Substitutions in a minibinder against a Paenibacillus helix-turn-helix protein

The target was a helix-turn-helix domain containing protein from Paenibacillus.

Target sequence: MASKGIEKDRRSIYLACEEMDFTWKRKDVDDFELMWSEGKSIRQIGEVLNRDPDEVLVLALDRIKNRKIEERPGGALGAMA

Starting binder sequence: SNSESSAEELKRKIKAFVKILMRYLEILEELKGLITAREFREILEDMAEEIRRVGRERGLDPEIVDELIEAFERLVMA

In silico complex, binder last:
Amino acid sequence: MASKGIEKDRRSIYLACEEMDFTWKRKDVDDFELMWSEGKSIRQIGEVLNRDPDEVLVLALDRIKNRKIEERPGGALGAMA
Amino acid sequence: SNSESSAEELKRKIKAFVKILMRYLEILEELKGLITAREFREILEDMAEEIRRVGRERGLDPEIVDELIEAFERLVMA
């Protein structure tokens, strides 16, 4: 958790896009993170959440920058199932 | 500070980059298993050059653009 250490998440302040367009409910973020841990691709996650894959990619970028998700086999392309 | 229209413009610029990133993901997915690790990296370098060029054309802060590229590369390389 303390990856940023002392400083507040200055980068996440910019990416906290509540003012811009991405109104993400906490449940949607939690669902994304679970599906990421299960190895689903960005495209698959978008289908489940009924969101455009490009919006899911932005969320994934935010989560990996903030260390809320970690690298996994297959990355954004997903694991072969 | 400025109006909400400035914030809306920034959101549109970020979304345009996401479309470019998604196209490169599709290319990498189609070529997976058919190219070497060196070729994979070269594709990512081509992507980074395109994203930086568009960022400059659209007046975005280069540091923000570079952070986006780094995050995407980590997302794909993992």

Every structure described here, and every gain, loss or lack of change in binding, was computed rather than measured.

Round 1 tried Leu21→Phe/Leu75→Trp, in the binder's first and third helices. Predicted binding was sharply reduced. Binder Leu21 had rested against target Leu57, while Leu75 had sat among target Trp36, Ala60, Leu61 and Ile64 and shared a backbone hydrogen bond with target Ala76. The variant could not be placed reliably on the target. The aromatic rings may have been too bulky for sites that accommodated leucine, though either substitution could have been responsible. The starting design was retained.

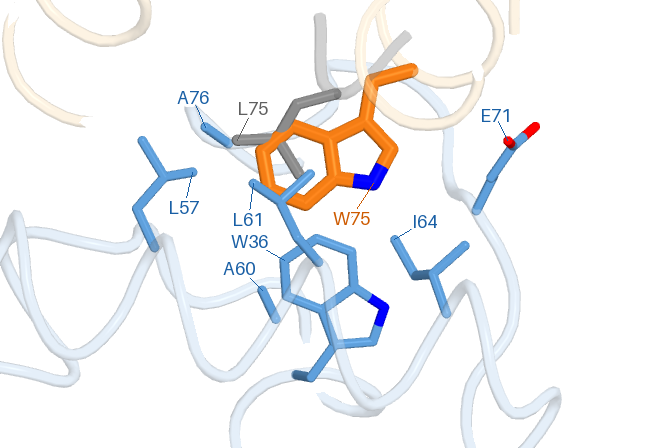
Leu75→Trp near target Trp36, Ala60, Leu61 and Ile64, with the old side chain in gray, the new one in orange and target residues in blue. These views use one predicted model apiece and draw its polar contacts as dashes; the text follows the consensus of the predictions, so the two can differ.

Round 2 paired Leu10→Val in the first helix with Ala71→Leu in the third, and predicted binding improved. Binder position 10 made no consistent target contact with either side chain. Ala71 had only grazed target Leu61, Ile64 and Lys65, whereas leucine settled against Ile64 and Lys65. Binder Leu28 also picked up target Leu77. The longer nonpolar reach at position 71 was the likelier explanation, although it was not tested alone. Both substitutions were carried forward.

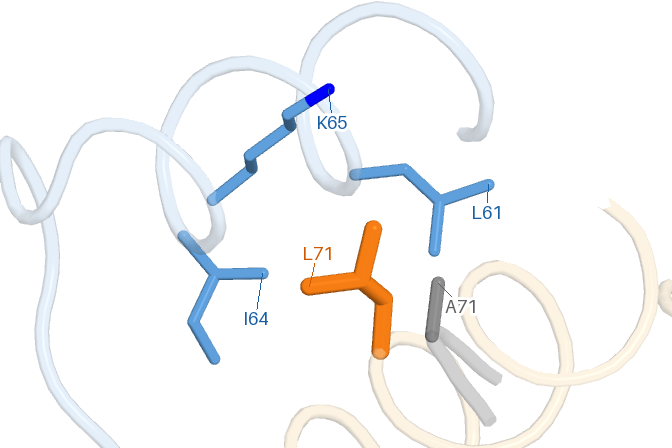
Ala71→Leu beside target Leu61, Ile64 and Lys65.

In round 3, Lys15→Val/Leu75→Phe, in the first and third helices, was predicted to diminish binding greatly and was discarded. Binder Lys15 had lain against target Met20, and Leu75 had occupied the hydrophobic patch around target Trp36. No dependable model of the new complex emerged. A second aromatic at position 75 suggested limited room there, but again a companion substitution clouded the cause.

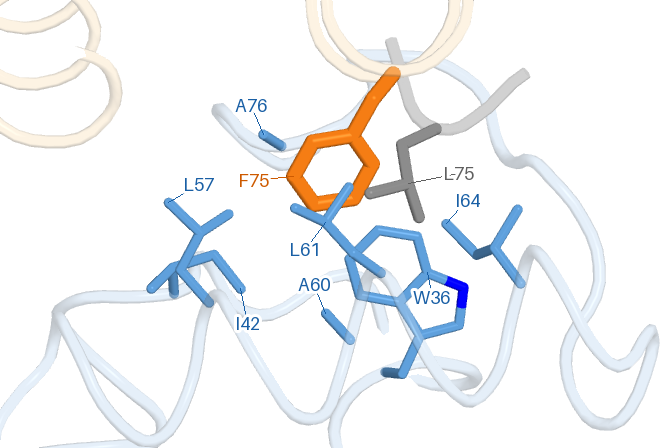
Leu75→Phe among target Trp36, Leu57, Ala60, Leu61 and Ile64.

Round 4 introduced Ala7→Pro/Arg74→Trp, early in the first helix and late in the third. Predicted binding fell steeply, and neither was kept. Binder Ala7 had no regular partner on the target. Arg74 had leaned on target Ile64 and formed a salt bridge with target Glu71, despite the like charge of target Arg67 nearby. The variant's placement was too uncertain to read contacts from. Proline could have disturbed the helix, and tryptophan lacked the charge for the salt bridge.

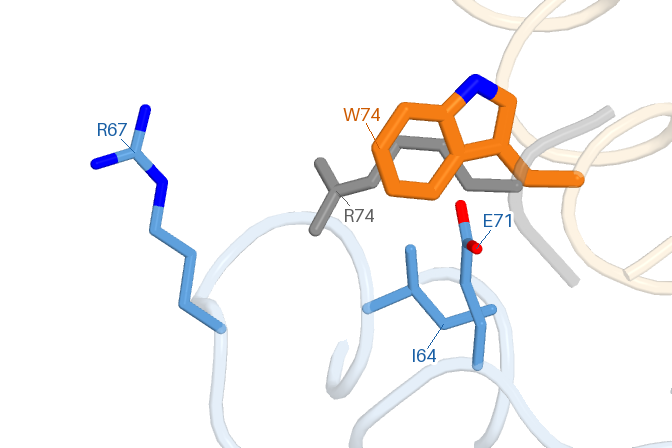
Arg74→Trp with target Ile64, Arg67 and Glu71.

Round 5 tested Leu28→Tyr alone, in the first helix. The result was a large reduction in predicted binding. Both side chains contacted target Leu77, but with tyrosine, binder Leu25 lost target Ile42 and binder Lys32 lost its hydrogen bond to the backbone of target Gly78. Added contact between binder Leu75 and target Ala76 did not compensate. The larger ring seemed to unsettle its neighbors, and Leu28 stayed.

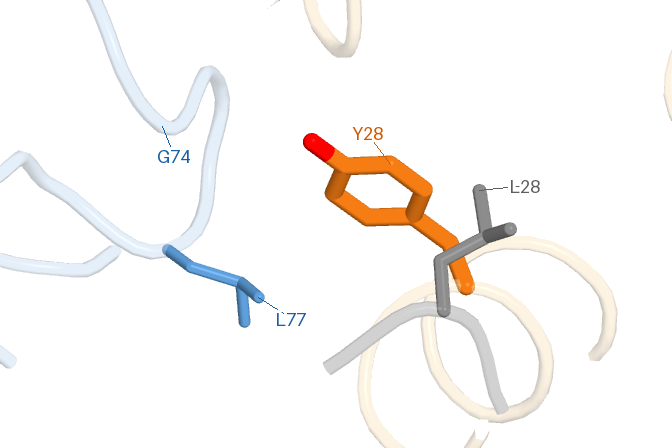
Leu28→Tyr next to target Gly74 and Leu77.

With Arg74→Leu in the third helix, round 6 reduced predicted binding. Leucine still touched target Glu71 but could not form a salt bridge with it, and the contact with target Ile64 disappeared. Any relief from removing a positive charge near target Arg67 was apparently outweighed by those losses, so arginine was retained.

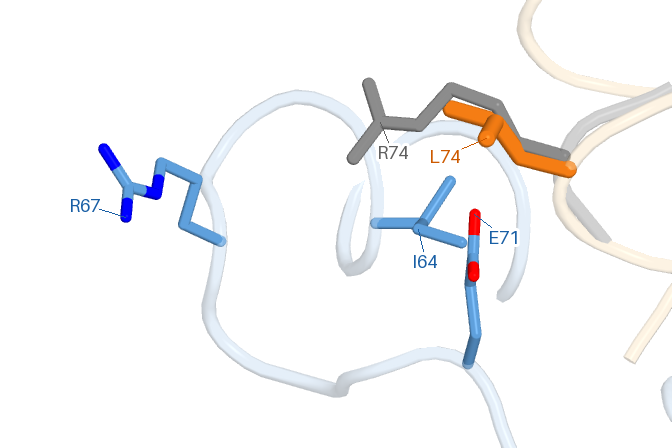
Arg74→Leu alongside target Ile64, Arg67 and Glu71.

Round 7 made the first-helix substitution Glu8→Val, which left predicted binding essentially unchanged. The glutamate had no lasting contact with the target, and valine merely brushed target Cys17. So marginal a contact probably buried too little surface to matter. The substitution was not adopted.

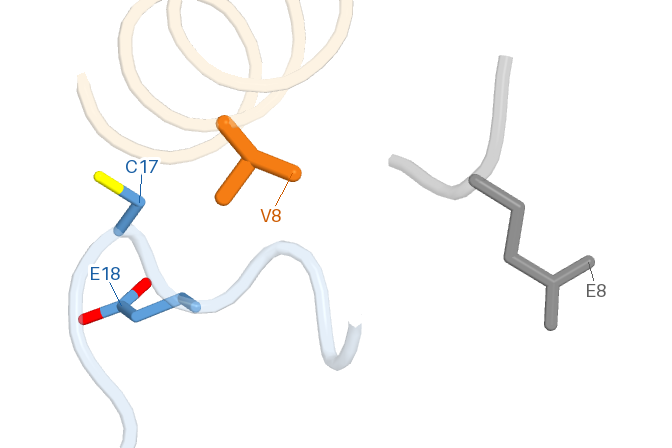
Glu8→Val near target Cys17 and Glu18, with the old binder superimposed on the new pose.

Round 8 combined Glu26→Arg in the first helix with Lys32→Arg in the following loop. The pair was predicted to boost binding and gave the best design so far. Binder Lys32 had hydrogen bonded to the backbone of target Gly78. Arginine, whose guanidinium group can donate several hydrogen bonds, reached the backbones of both Leu77 and Gly78 and lay against Leu77 and Met80 in that target loop. Binder position 26 went from no stable contact to an unpromising spot near the like charge of target Arg43, and binder Leu28 lost target Leu77. The contacts therefore pointed toward Arg32, without separating the two substitutions.

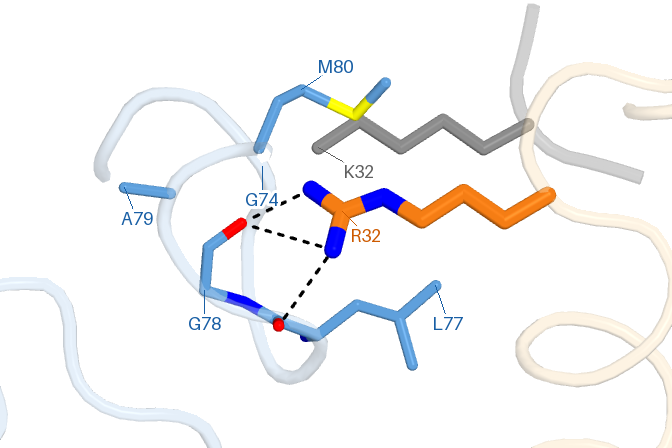
Lys32→Arg at the target loop containing Leu77, Gly78 and Met80.

Round 9 changed two third-helix residues, Leu68→Ile/Arg74→Trp. Predicted binding was greatly reduced, and the pair was dropped. Binder position 68 lost a faint contact with target Leu61. Trp74 lay against target Ile64, Glu70 and Glu71, and binder Leu75 added contact with target Ala76, but the salt bridge to target Glu71 was gone. As with leucine at position 74, surface contact seemed a poor replacement for the charge pair.

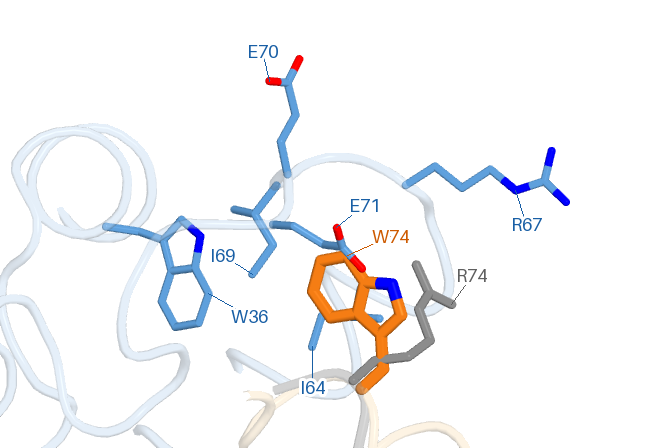
Arg74→Trp surrounded by target Ile64, Arg67, Glu70 and Glu71.

Round 10 took Leu68→Ile by itself, and predicted binding stayed about the same. The glancing contact with target Leu61 vanished again, evidently at little cost. This implicated Arg74→Trp as the main source of the previous round's loss. The best design so far kept Leu68.

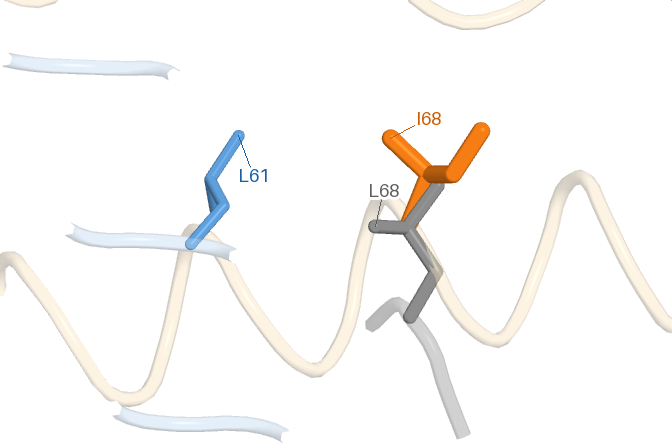
Leu68→Ile and target Leu61.

Glu29→Ser/Val76→Ala, in the first and third helices, followed in round 11 and was predicted to diminish binding severely. Binder Glu29 had formed a salt bridge with target Arg43 and contacted target Leu77, while binder Val76 had skimmed target Gly74, Gly75 and Ala76. The variant yielded no trustworthy bound arrangement. Removing the charge was a plausible cause, but trimming the valine could also have contributed. Both original residues stayed.

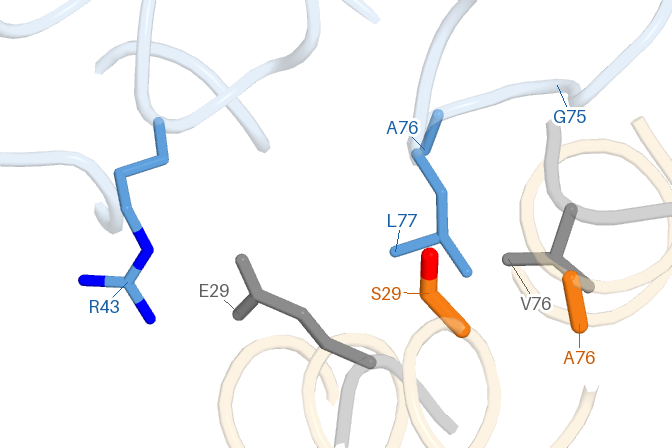
Glu29→Ser/Val76→Ala near target Arg43, Gly75, Ala76 and Leu77, with the variant superimposed on the earlier design's pose.

Round 12 tried Phe72→Ile in the third helix with Ala78→Gln at the binder's C terminus. Predicted binding dropped a long way. Phe72 had pressed against target Leu57, whereas isoleucine only just reached target Leu61. Ala78 had rested on target Pro73, whereas glutamine made only light contact with target Arg72, Pro73 and Gly74. Binder Met22 and Leu25 lost target Asp54 and Ile42, respectively, although binder Arg32 gained target Ala81 and Leu75 gained target Leu57. The shorter, branched isoleucine may have loosened the hydrophobic center, but its effect was not isolated. Neither substitution was kept.

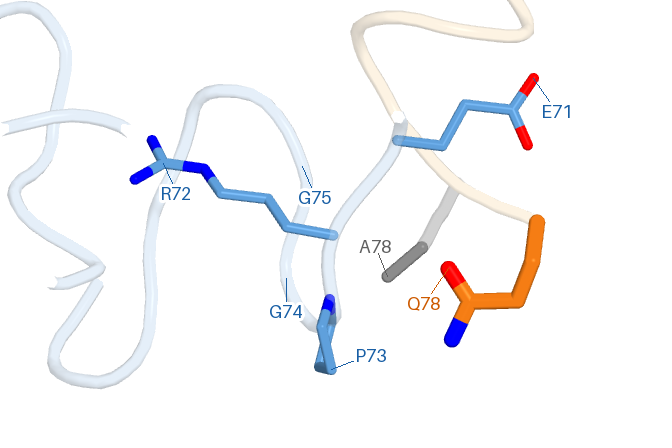
Ala78→Gln beside target Arg72, Pro73 and Gly74.

In round 13, the loop substitution Arg32→Tyr reduced predicted binding. Tyrosine kept contact with target Leu77 and touched target Ala81 in place of Met80, but made neither of arginine's hydrogen bonds to the target backbone. This suggested that the target loop favored suitably placed hydrogen bond donors over bulk alone. Arg32 remained.

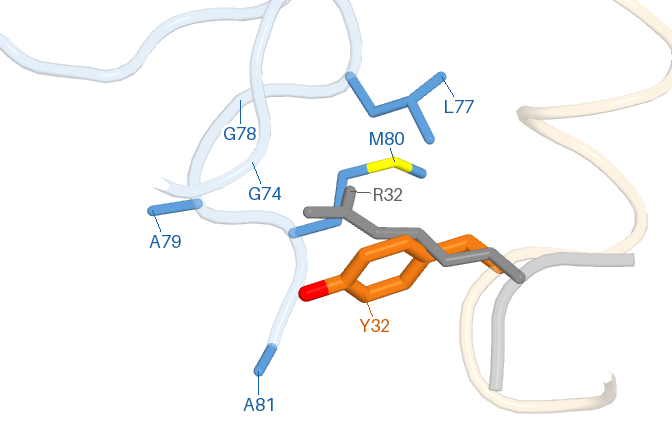
Arg32→Tyr with target Leu77, Gly78, Met80 and Ala81.

Round 14 made Ala78→Pro at the binder's C terminus, and predicted binding improved. Alanine's contact with target Pro73 gave way to light contacts along target Arg72 through Gly75. The binder also shifted on the target, and its Leu25 lost target Ile42. These contacts did not readily explain the gain, though proline's restricted backbone might have steadied the terminus. This became the best design so far.

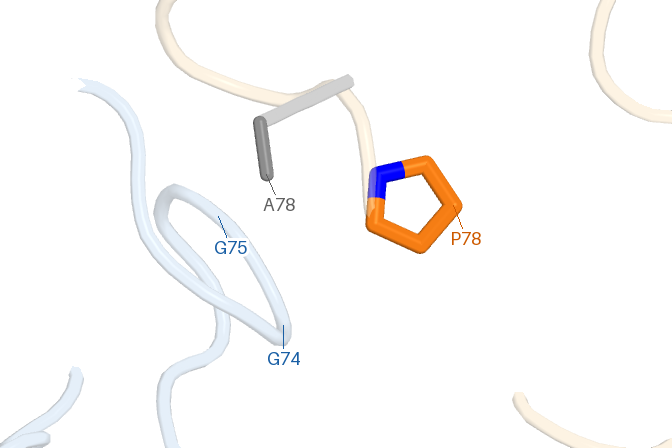
Ala78→Pro near target Gly74 and Gly75, with the old binder overlaid on the new pose.

Round 15 applied Arg32→Lys/Pro78→Ala, returning two loop positions to their starting residues. Predicted binding was strongly reduced. Lysine touched target Leu77 and Ala81 but lacked arginine's backbone hydrogen bonds and its contact with target Met80. Alanine lay against target Glu71 and Arg72. The binder moved, with Leu25 regaining target Ile42 and Arg74 hydrogen bonding to the backbone of target Ile64. The loss agreed with earlier signs that Arg32 and Pro78 were useful, and both were retained.

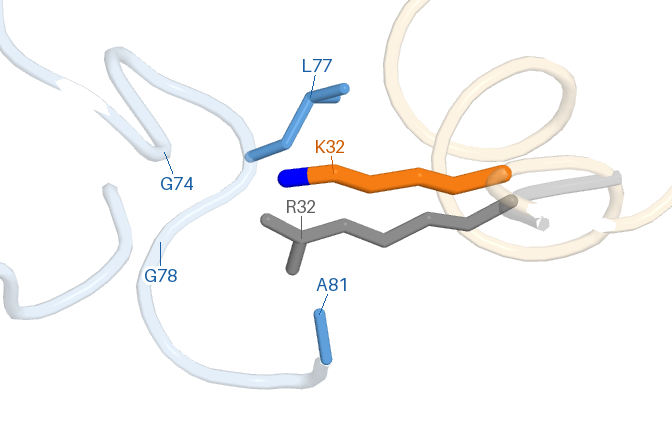
Arg32→Lys near target Leu77, Gly78 and Ala81, with the old binder overlaid on the new pose.

Round 16 placed Ser5→Ile/Ile14→Phe in the first helix, with no appreciable change in predicted binding. Binder position 5 had no persistent target contact before or after. At position 14, contact with target Met20 was exchanged for target Phe22 and Val58, and binder Leu25 recovered target Ile42. One set of hydrophobic contacts seemed about as good as the other, and the pair was not taken forward.

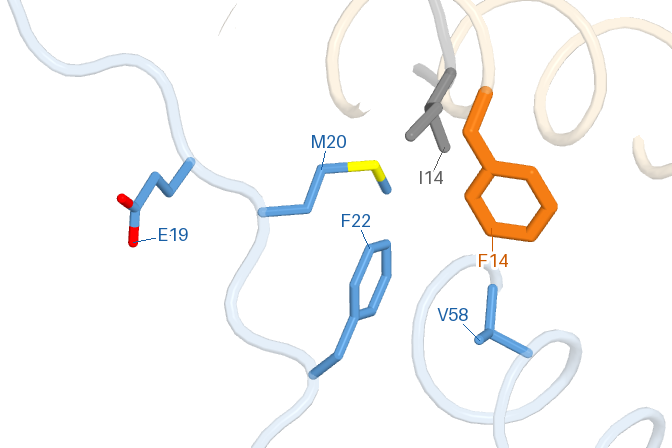
Ile14→Phe among target Met20, Phe22 and Val58.

Round 17 paired Ile14→Phe with Ile51→Val in the second helix. Predicted binding was again effectively unchanged. Phe14 traded target Met20 for Val58, while binder position 51 stayed out of regular contact. Binder Leu25 gained target Ile42, and Leu71 lost target Ile64. Position 14 thus appeared to tolerate a ring without profiting from it, and the best design so far stood.

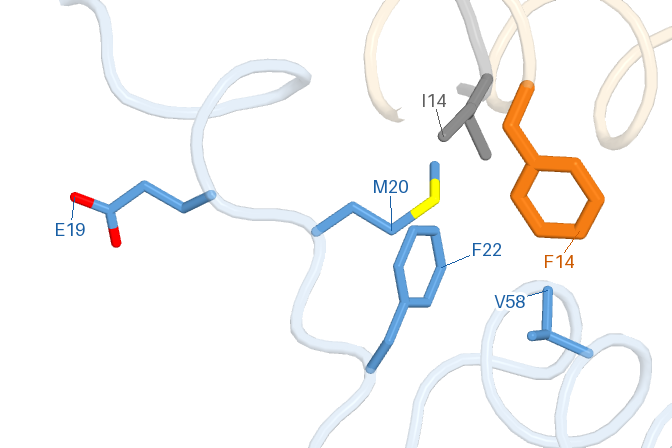
Ile14→Phe with target Glu19, Met20, Phe22 and Val58.

For Ala16→Val/Leu68→Ile, in the first and third helices, round 18 predicted much the same binding. Neither new side chain engaged the target consistently, and the faint contact of position 68 with target Leu61 was lost. The binder repositioned, bringing its Ile14, Lys15 and Leu25 against target Val58, Phe22 and Ile42, respectively, while its Leu71 left target Ile64. The rearrangement brought no net benefit, so the substitutions were set aside.

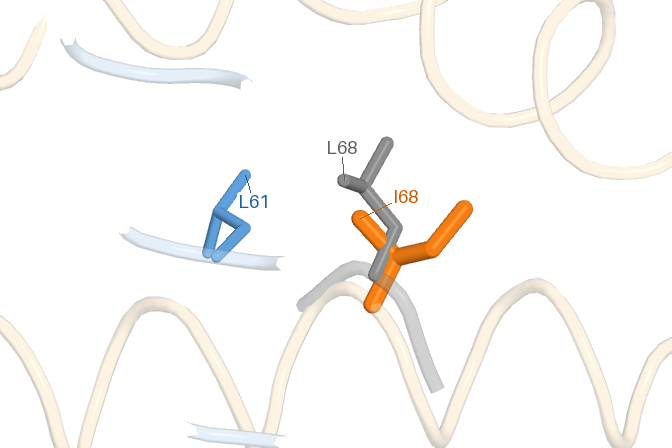
Leu68→Ile shown with target Leu61.

Round 19 tested Leu25→Tyr/Val76→Leu, in the first and third helices, and predicted binding was heavily reduced. Tyr25 kept leucine's contact with target Leu77, added target Ile42 and Ala76, and hydrogen bonded to the backbone of target Arg43. Leu76 grazed only target Ala76, where valine had also brushed Gly75. As the binder shifted, its Leu71 and Leu75 gained target Leu61 and Ala76, respectively. However, binder Glu67 lost its salt bridge with target Lys65, Phe72 lost target Leu57, and Arg74 lost target Ile64. The added bulk may have won local contacts by displacing the third helix, and neither substitution was kept.

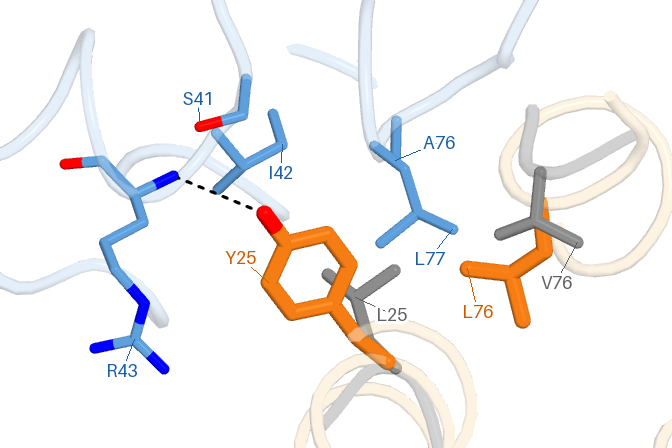
Leu25→Tyr/Val76→Leu near target Ile42, Arg43, Ala76 and Leu77, with the old binder superimposed on the new pose.

The best design overall came from round 14 and carried Leu10→Val/Glu26→Arg/Lys32→Arg/Ala71→Leu/Ala78→Pro. Its predicted binding was greatly improved over the start, and its interface was modelled with confidence.

Final binder sequence: SNSESSAEEVKRKIKAFVKILMRYLRILEELRGLITAREFREILEDMAEEIRRVGRERGLDPEIVDELIELFERLVMP

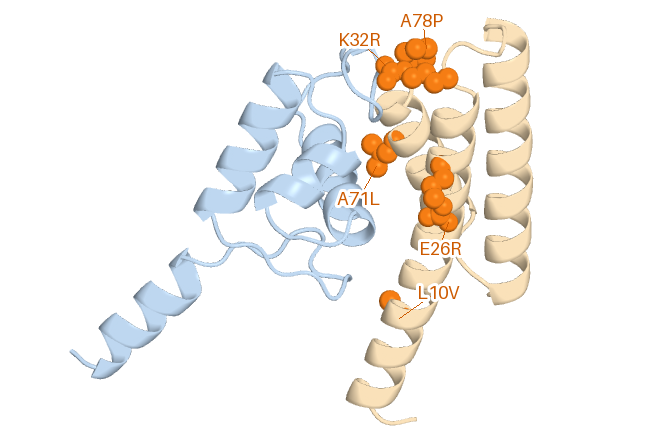
The whole final complex, with the target in pale blue, the binder in pale orange and side chains that differ from the start as orange spheres.

Overall, the predictions favored a hydrophobic center made of moderately sized side chains. Binder Leu75 sat among target Trp36, Ala60, Leu61 and Ile64, with a backbone hydrogen bond to target Ala76. Binder Leu21, Met22 and the existing aromatic Phe72 covered target Leu57, Val18 met target Asp54 and Val58, and Leu25 met target Leu77. Leucine at binder position 71, introduced as part of a favorable pair, extended this surface to target Ile64 and Lys65.

Around that center, the favored design used complementary polar groups: binder Glu29, Glu67 and Arg74 opposite target Arg43, Lys65 and Glu71, respectively, and Arg32 donating hydrogen bonds to the backbone of target Leu77 and Gly78. Single substitutions directly supported the two arginines, as well as proline at binder position 78. The substitutions tried at binder positions 5, 8, 14, 16, 51 and 68 offered no predicted gain. The predictions argued against uncharged replacements for Arg32 or Arg74 and against tyrosine at position 28. Less certainly, because the evidence came from pairs, they also disfavored aromatics at 21, 25 or 75, proline within the first helix, and smaller residues in place of Glu29 or Phe72.